Q: What is the target, and where does the binder sit?

A: It is structural protein 3 of Pseudomonas phage PAJU2. The modelled site combines a helix, a strand and neighbouring loops.

Q: Here is the target sequence: AKNNVVKAQGTDLYFIDPDTHVVMNAGCITSLSGIDTSIDQIETTCLNETARSYVAGLATPGTATFSINTNPQDPVHIRLLELKNAGVSLDWAVGWSDGTSAPTAVLDSSGEYDFDVPADRSWLLFEGYMNSFSFEFAQNAVVTSSIGIQVSGEPVLIPKSTS

And the starting 65-residue minibinder: SYNYSPEDREIIARIARQLAKNNGYDAEKDAGNPKYLQLLALIEKFAMGMPPKELQRFLELTKQQ

The predicted pose of the binder on its target:
Amino acid sequence: AKNNVVKAQGTDLYFIDPDTHVVMNAGCITSLSGIDTSIDQIETTCLNETARSYVAGLATPGTATFSINTNPQDPVHIRLLELKNAGVSLDWAVGWSDGTSAPTAVLDSSGEYDFDVPADRSWLLFEGYMNSFSFEFAQNAVVTSSIGIQVSGEPVLIPKSTS
Amino acid sequence: SYNYSPEDREIIARIARQLAKNNGYDAEKDAGNPKYLQLLALIEKFAMGMPPKELQRFLELTKQQ
């Protein structure tokens, strides 16, 4: 099986809390591992085409794995563990390193809260439930968590707008 | 840092044993295992970053993993 690893520096993972409908920032992703793909990497001179190629290689159905530095004082990390244990399917948004804006949650015409993402950043939107949430303890005192998400349906890629 | 009561410190110890168990250790089989003891210390240090009021909730969440 082939895995595409996308550079995670400057990439943020967001979710919508299903009870409060508040957009929560799970933190800066320290690494991102996708599902096996058969995508050949194609080098391009266009920045947008290069970014789309990398994001498309990660936007396959199945399981996605994210790593974060775990902070015991951050209530978002505790909330994530609670939601993982509850088995709740969440809306997720990955904001790429080509921008820094945060998304908002808006009520759509069907009564569901969905992400509304800024145009000055590339986004990968998907639904899924967490099927794993591990803690790894190292002697350097850095604690990391690997979060496995079973993706449902088709992820949506929204490239940063060129203007 | 926080001021932990003796009750809070017991919860921290229970968190350490639970997370070590979740990481594949067995408290009886590994009682003298230096890697197990080191892991317990690392987890206790991590848990001591947590507000005392969150300790019991966190312990319960780790039991459900």
């Amino acid at each position: 099986a082939k895995n595409n690893v996308v550079k995670a520096q400057g990439t943020d993972l967001y979710f919508i809390d299903p009870d409060t409908h508040v957009v929560m920032n799970a933190g800066c992703i320290t690494s991102l591992s996708g599902i096996d793909t058969s995508i050949d990497q194609i080098e391009t001179t266009c920045l947008n085409e290069t970014a789309r190629s990398y994001v498309a290689g990660l936007a396959t159905p199945g399981t996605a794995t994210f790593s974060i530095n775990t902070n015991p004082q951050d209530p978002v990390h505790i909330r994530l563990l609670e939601l993982k244990n509850a088995g709740v399917s969440l809306d997720w948004a990955v904001g790429w390193s080509d921008g820094t804006s945060a998304p908002t949650a808006v009520l759509d015409s069907s009564g569901e809260y969905d992400f509304d993402v800024p145009a000055d950043r590339s986004w990968l939107l998907f639904e899924g439930y967490m099927n794993s949430f591990s803690f790894e303890f190292a002697q350097n005192a850095v604690v990391t968590s690997s979060i496995g998400i079973q993706v449902s349906g088709e992820p949506v890629l929204i490239p940063k707008s060129t203007s | 840092s926080y001021n932990y009561s003796p009750e809070d410190r017991e919860i921290i110890a229970r968190i350490a044993r639970q997370l070590a168990k979740n990481n594949g250790y067995d408290a009886e089989k590994d009682a003298g295992n230096p890697k197990y003891l080191q892991l317990l210390a690392l987890i206790e240090k991590f848990a001591m970053g947590m507000p005392p009021k969150e300790l019991q909730r966190f312990l319960e969440l780790t039991k459900q993993q």

How are its mutants judged?

A: Structures and outcomes are all computed, not measured, with each effect resting on a model's assessment of the predicted interface. Each mutant is compared with the template, the best design so far. Residues named up to 65 are the binder's; higher numbers are the target's.

Q: Asn23, in helix 1, grazes target Phe135. True or false: Asn23His strengthens predicted binding.

A: False; predicted binding gets far weaker. No reliable pose emerges, so a poor fit for the rigid ring is only a guess.

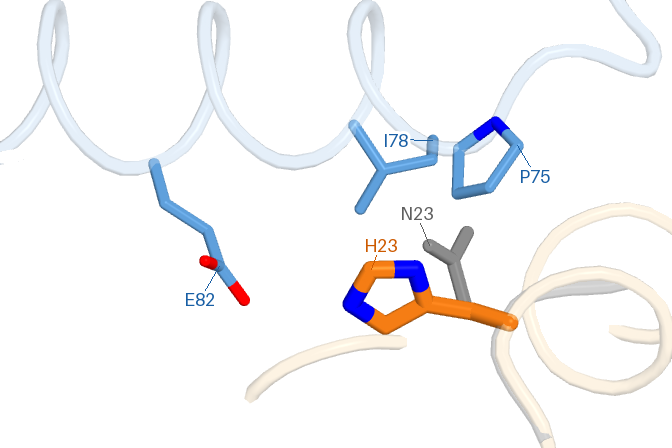
Asn23His, with the old binder overlaid on the new pose, showing the old side chain in gray, the new in orange, and target Pro75, Ile78 and Glu82 in blue. Only one of the repeated predictions is pictured each time, with dashes for its possible hydrogen bonds; the description keeps to bonds found in a majority of the models.

Q: Phe46, in helix 2, rests against target Thr70, Pro72, Phe137 and Val143. Is Phe46Val likely to gain or lose affinity?

A: Likely to lose a great deal. The binder's placement becomes uncertain, perhaps because valine cannot span the surface the ring covers.

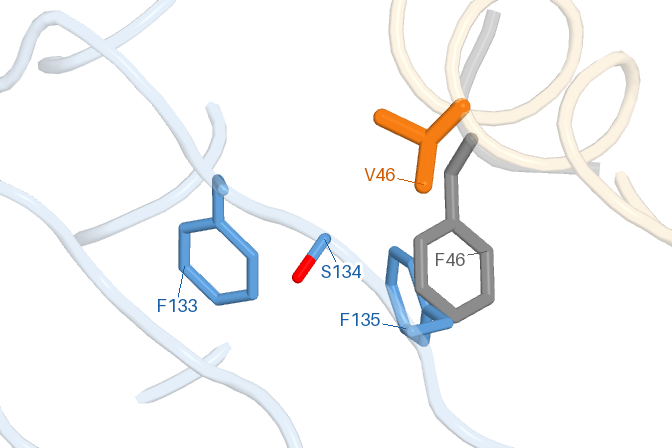
Phe46Val, with the old binder overlaid on the new pose, beside target Phe133, Ser134 and Phe135.

Q: Loop residue Met50 touches target Pro72. Would dropping Met50Ile mean missing a better binder?

A: No, drop it; predicted binding declines sharply. No dependable pose remains, and branched isoleucine may lack methionine's flexible reach.

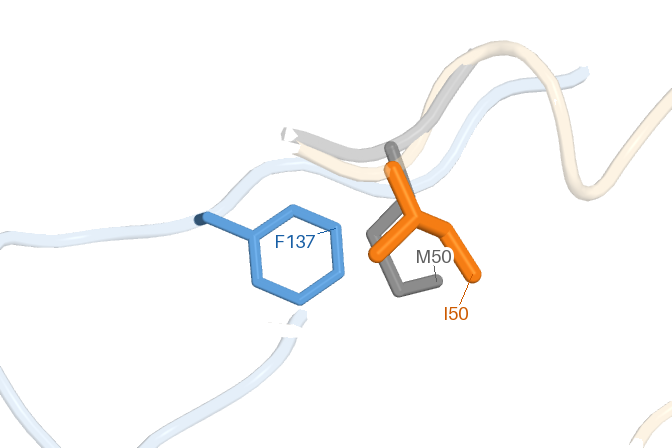
Met50Ile, with the old binder overlaid on the new pose, beside target Phe137.

Q: Phe58, in helix 3, meets target Leu81 and Phe135. Tell me what Phe58Met does to affinity.

A: It lowers predicted affinity greatly and leaves the pose in doubt. This greasy patch may need the ring's shape as well as its hydrophobicity.

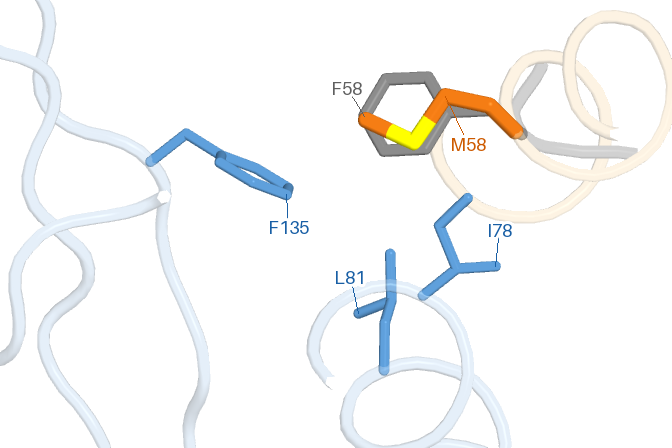
Phe58Met with target Ile78, Leu81 and Phe135.

Q: Leu42, in helix 2, lies against target Phe137, Ala138 and Gln139. Does Leu42Arg make the binder less effective?

A: No; it is predicted to be about equally effective. Arginine touches Gln139 and hydrogen-bonds to the Phe137 backbone, while Asn23 gains a hydrogen bond to the Phe135 backbone. These may offset lost packing. The template keeps leucine.

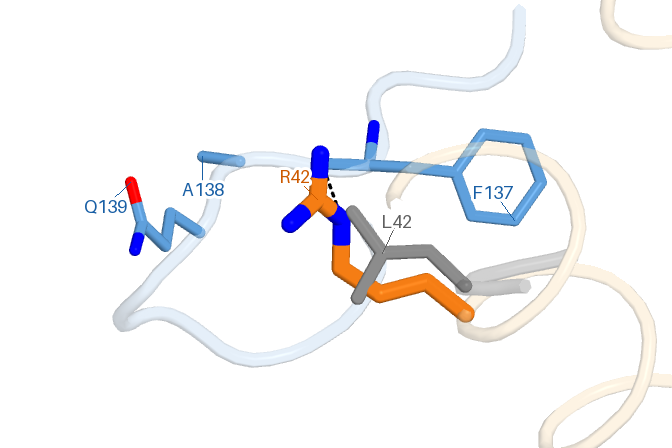
Leu42Arg with target Phe137, Ala138 and Gln139.

Q: Loop residue Ala27 has no lasting target contact. True or false: with Ala27Glu, the binder no longer binds as well as the template.

A: True, it is predicted to bind far less well. No trustworthy pose results, and the contacts do not explain why.

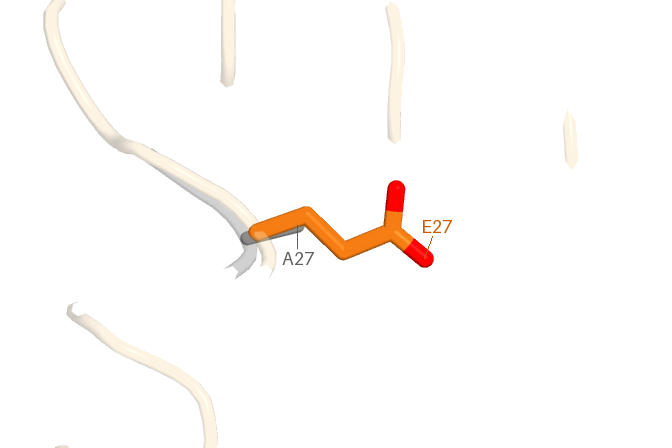
Ala27Glu, with the old binder overlaid on the new pose and no target residue near enough to draw.

Q: Back to Leu42 and its contacts with target Phe137 through Gln139. Is Leu42Ile likely to gain or lose affinity?

A: Likely to lose heavily, with no settled pose. Since arginine is tolerated, the trouble may be isoleucine's branching next to the backbone.

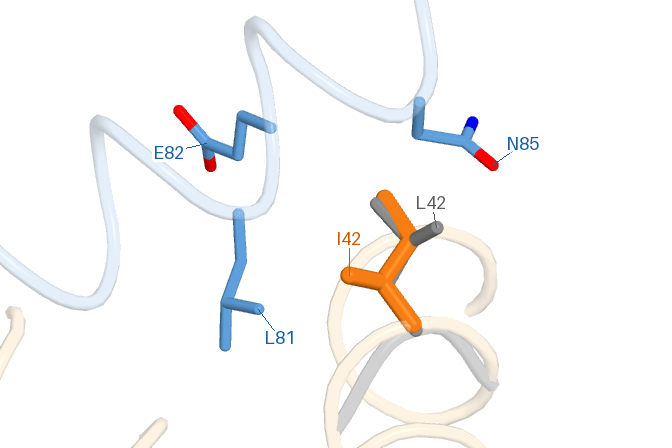
Leu42Ile, with the old binder overlaid on the new pose, beside target Leu81, Glu82 and Asn85.

Q: Glu54, in helix 3, makes no consistent target contact. True or false: Glu54Trp strengthens binding.

A: True, predicted binding improves greatly. Tryptophan lies across target Gln73, Asp74, Pro75 and Ile78, and binder Arg57 adds packing against Glu82. The broad ring probably buries surface that glutamate leaves exposed. This mutant becomes the template.

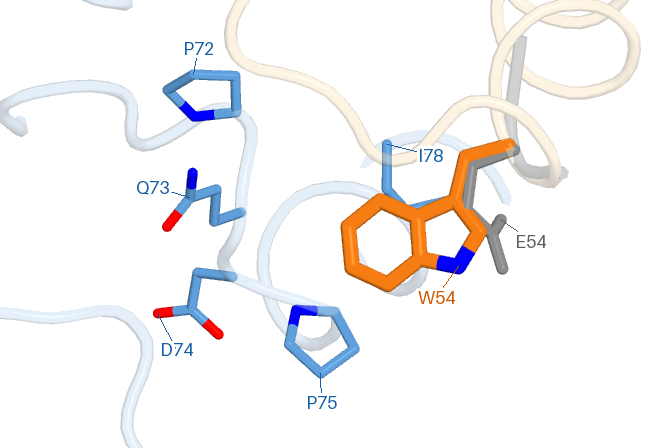
Glu54Trp with target Pro72, Gln73, Asp74, Pro75 and Ile78.

Q: Ile43, in helix 2, contacts target Phe137. Would skipping Ile43Val mean missing a better binder?

A: No, it is predicted to bind about the same. Valine still reaches Phe137, which apparently suffices, although binder Gln38 loses its hydrogen bond to Gln139. Isoleucine stays.

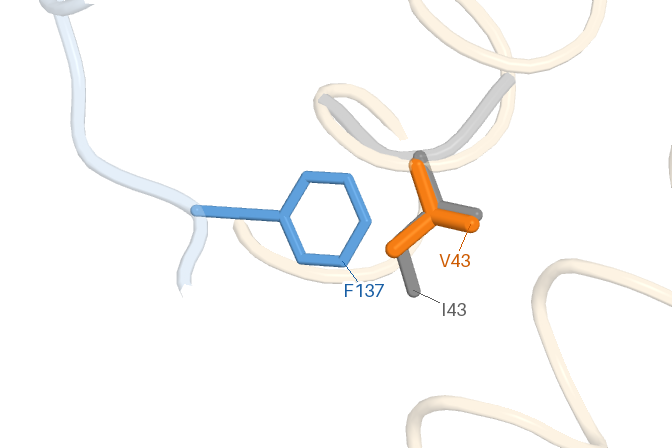
Ile43Val with target Phe137.

Q: Thr62, in helix 3, has no regular partner on the target. What does Thr62Ile do to affinity?

A: It raises predicted affinity slightly. Isoleucine just brushes target Leu81 and Phe135, which plausibly prefer it to a polar hydroxyl. The substitution joins the template.

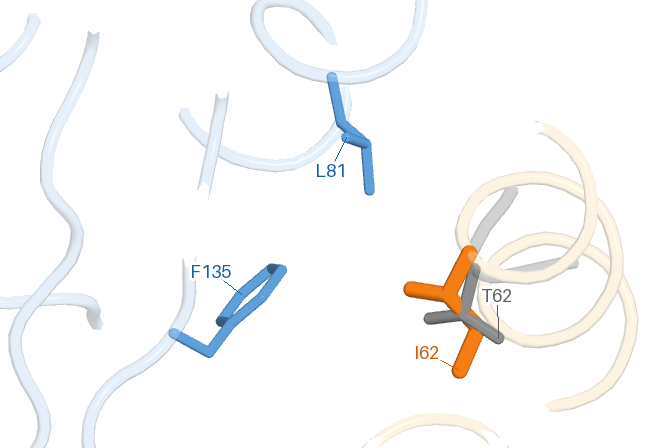
Thr62Ile with target Leu81 and Phe135.

Q: Terminal Gln65 touches target Leu81 and hydrogen-bonds to the Phe133 backbone. Does Gln65Asn render the binder less effective?

A: No, more effective in the prediction. Asparagine keeps those contacts and adds packing and a hydrogen bond with target Lys84, suggesting the shorter amide fits better. It is carried forward.

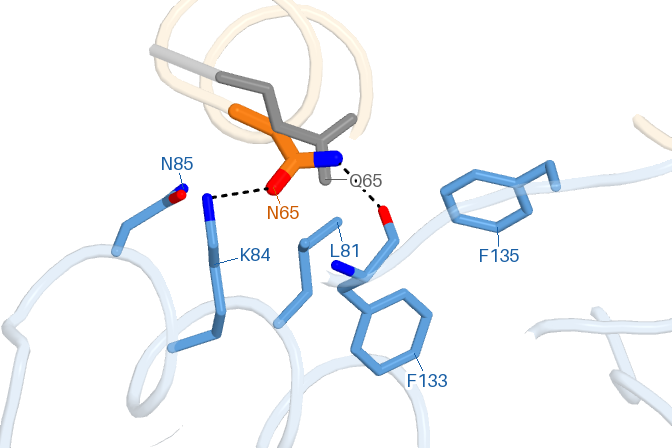
Gln65Asn with target Leu81, Lys84, Asn85, Phe133 and Phe135.

Q: Gly49, in helix 2, hydrogen-bonds through its backbone to target Gln73. True or false: Gly49Gln no longer binds as well as the template.

A: False; it is expected to bind about as well. The backbone bond persists, and new contact with Pro72 seems to add little. Glycine stays.

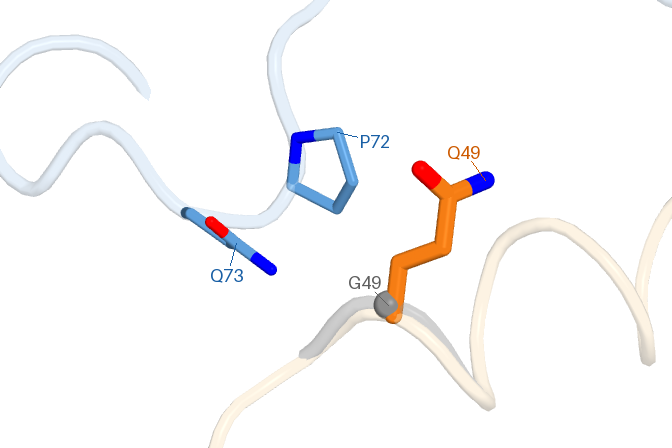
Gly49Gln with target Pro72 and Gln73.

Q: Trp54 covers target Gln73, Asp74, Pro75 and Ile78. True or false: Trp54Leu strengthens binding.

A: False; predicted binding gets weaker. Leucine, like glutamate, holds no stable contact here, so reach probably matters beyond hydrophobicity. Tryptophan remains.

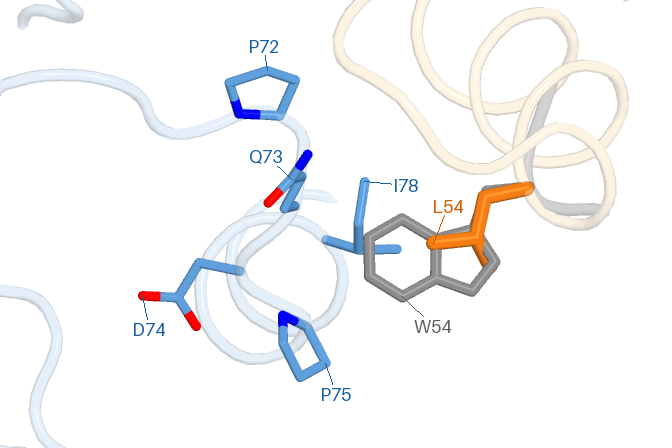
Trp54Leu with target Pro72, Gln73, Asp74, Pro75 and Ile78.

Q: In the current template, Ile62 sits against target Phe135. Is Ile62Met likely to gain or lose affinity?

A: Likely to lose a lot, and the pose becomes unreliable. Threonine and isoleucine are both compact and branched, so methionine may be too long. Isoleucine is retained.

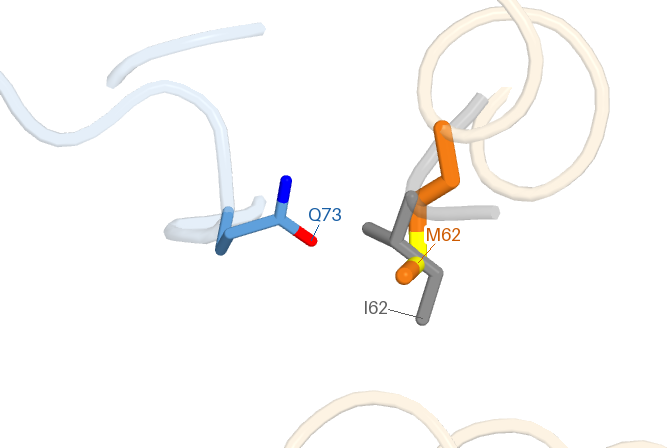
Ile62Met, with the old binder overlaid on the new pose, beside target Gln73.

Q: Asn23 now hydrogen-bonds to the backbone of target Phe135. Would leaving out Asn23Lys mean missing a better binder?

A: No, predicted binding is about the same. Lysine, more flexible than histidine, keeps that bond and forms a salt bridge with target Glu136. Trp54 gains contact with Pro72 and Arg57 with Ile78, while Leu42 loses Gln139. The changes may balance, and asparagine stays.

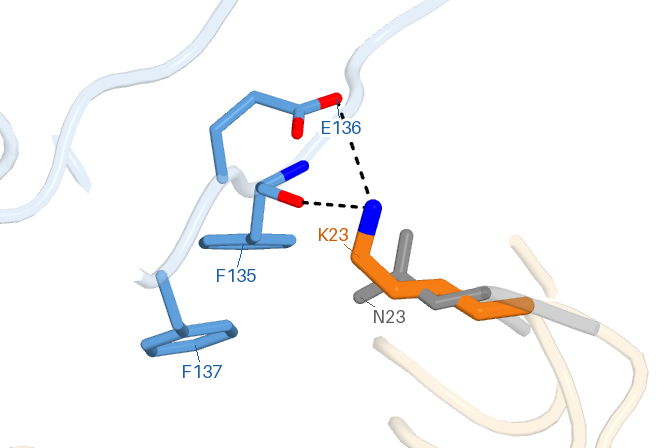
Asn23Lys with target Phe135, Glu136 and Phe137.

Q: Which design comes out best?

A: Glu54Trp+Thr62Ile+Gln65Asn, which has a confidently modelled interface and is predicted to bind far better than the start. Its sequence is: SYNYSPEDREIIARIARQLAKNNGYDAEKDAGNPKYLQLLALIEKFAMGMPPKWLQRFLELIKQN

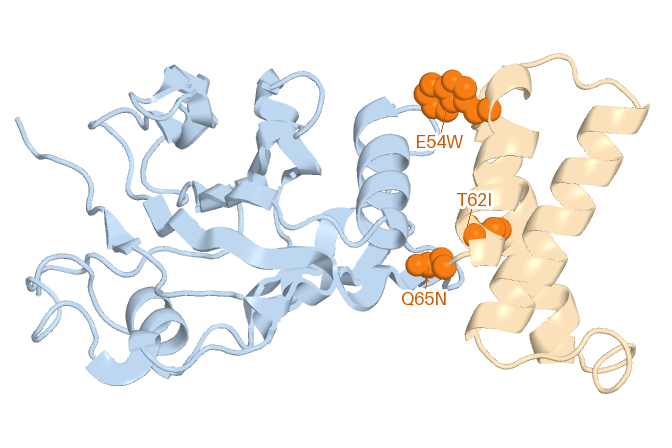
The whole final complex, with the target pale blue, the binder pale orange, and the Glu54Trp+Thr62Ile+Gln65Asn side chains as orange spheres.

Q: What does this target want from a binder?

A: The predictions favor a hydrophobic face around target Phe135 and Phe137, supplied by binder Leu19, Leu39, Leu42, Ile43, Phe46 and Phe58. They favor aromatic rings at 46 and 58, methionine at 50 against Pro72, a compact hydrophobic residue at 62, and, for the largest gain, tryptophan at 54 reaching Pro75 and Ile78.

Polar contacts complete the modelled interface: a short amide at 65 bonds to Lys84 and the Phe133 backbone, Asn23 bonds to the Phe135 backbone, and Arg57 pairs with Glu82.

Lysine at 23, arginine at 42, valine at 43 and glutamine at 49 are tolerated without predicted benefit. The predictions argue against trading the aromatics for smaller side chains, and against histidine at 23, glutamate at 27, isoleucine at 42 or 50, and methionine at 62. Even between hydrophobic residues, shape appears to decide the fit.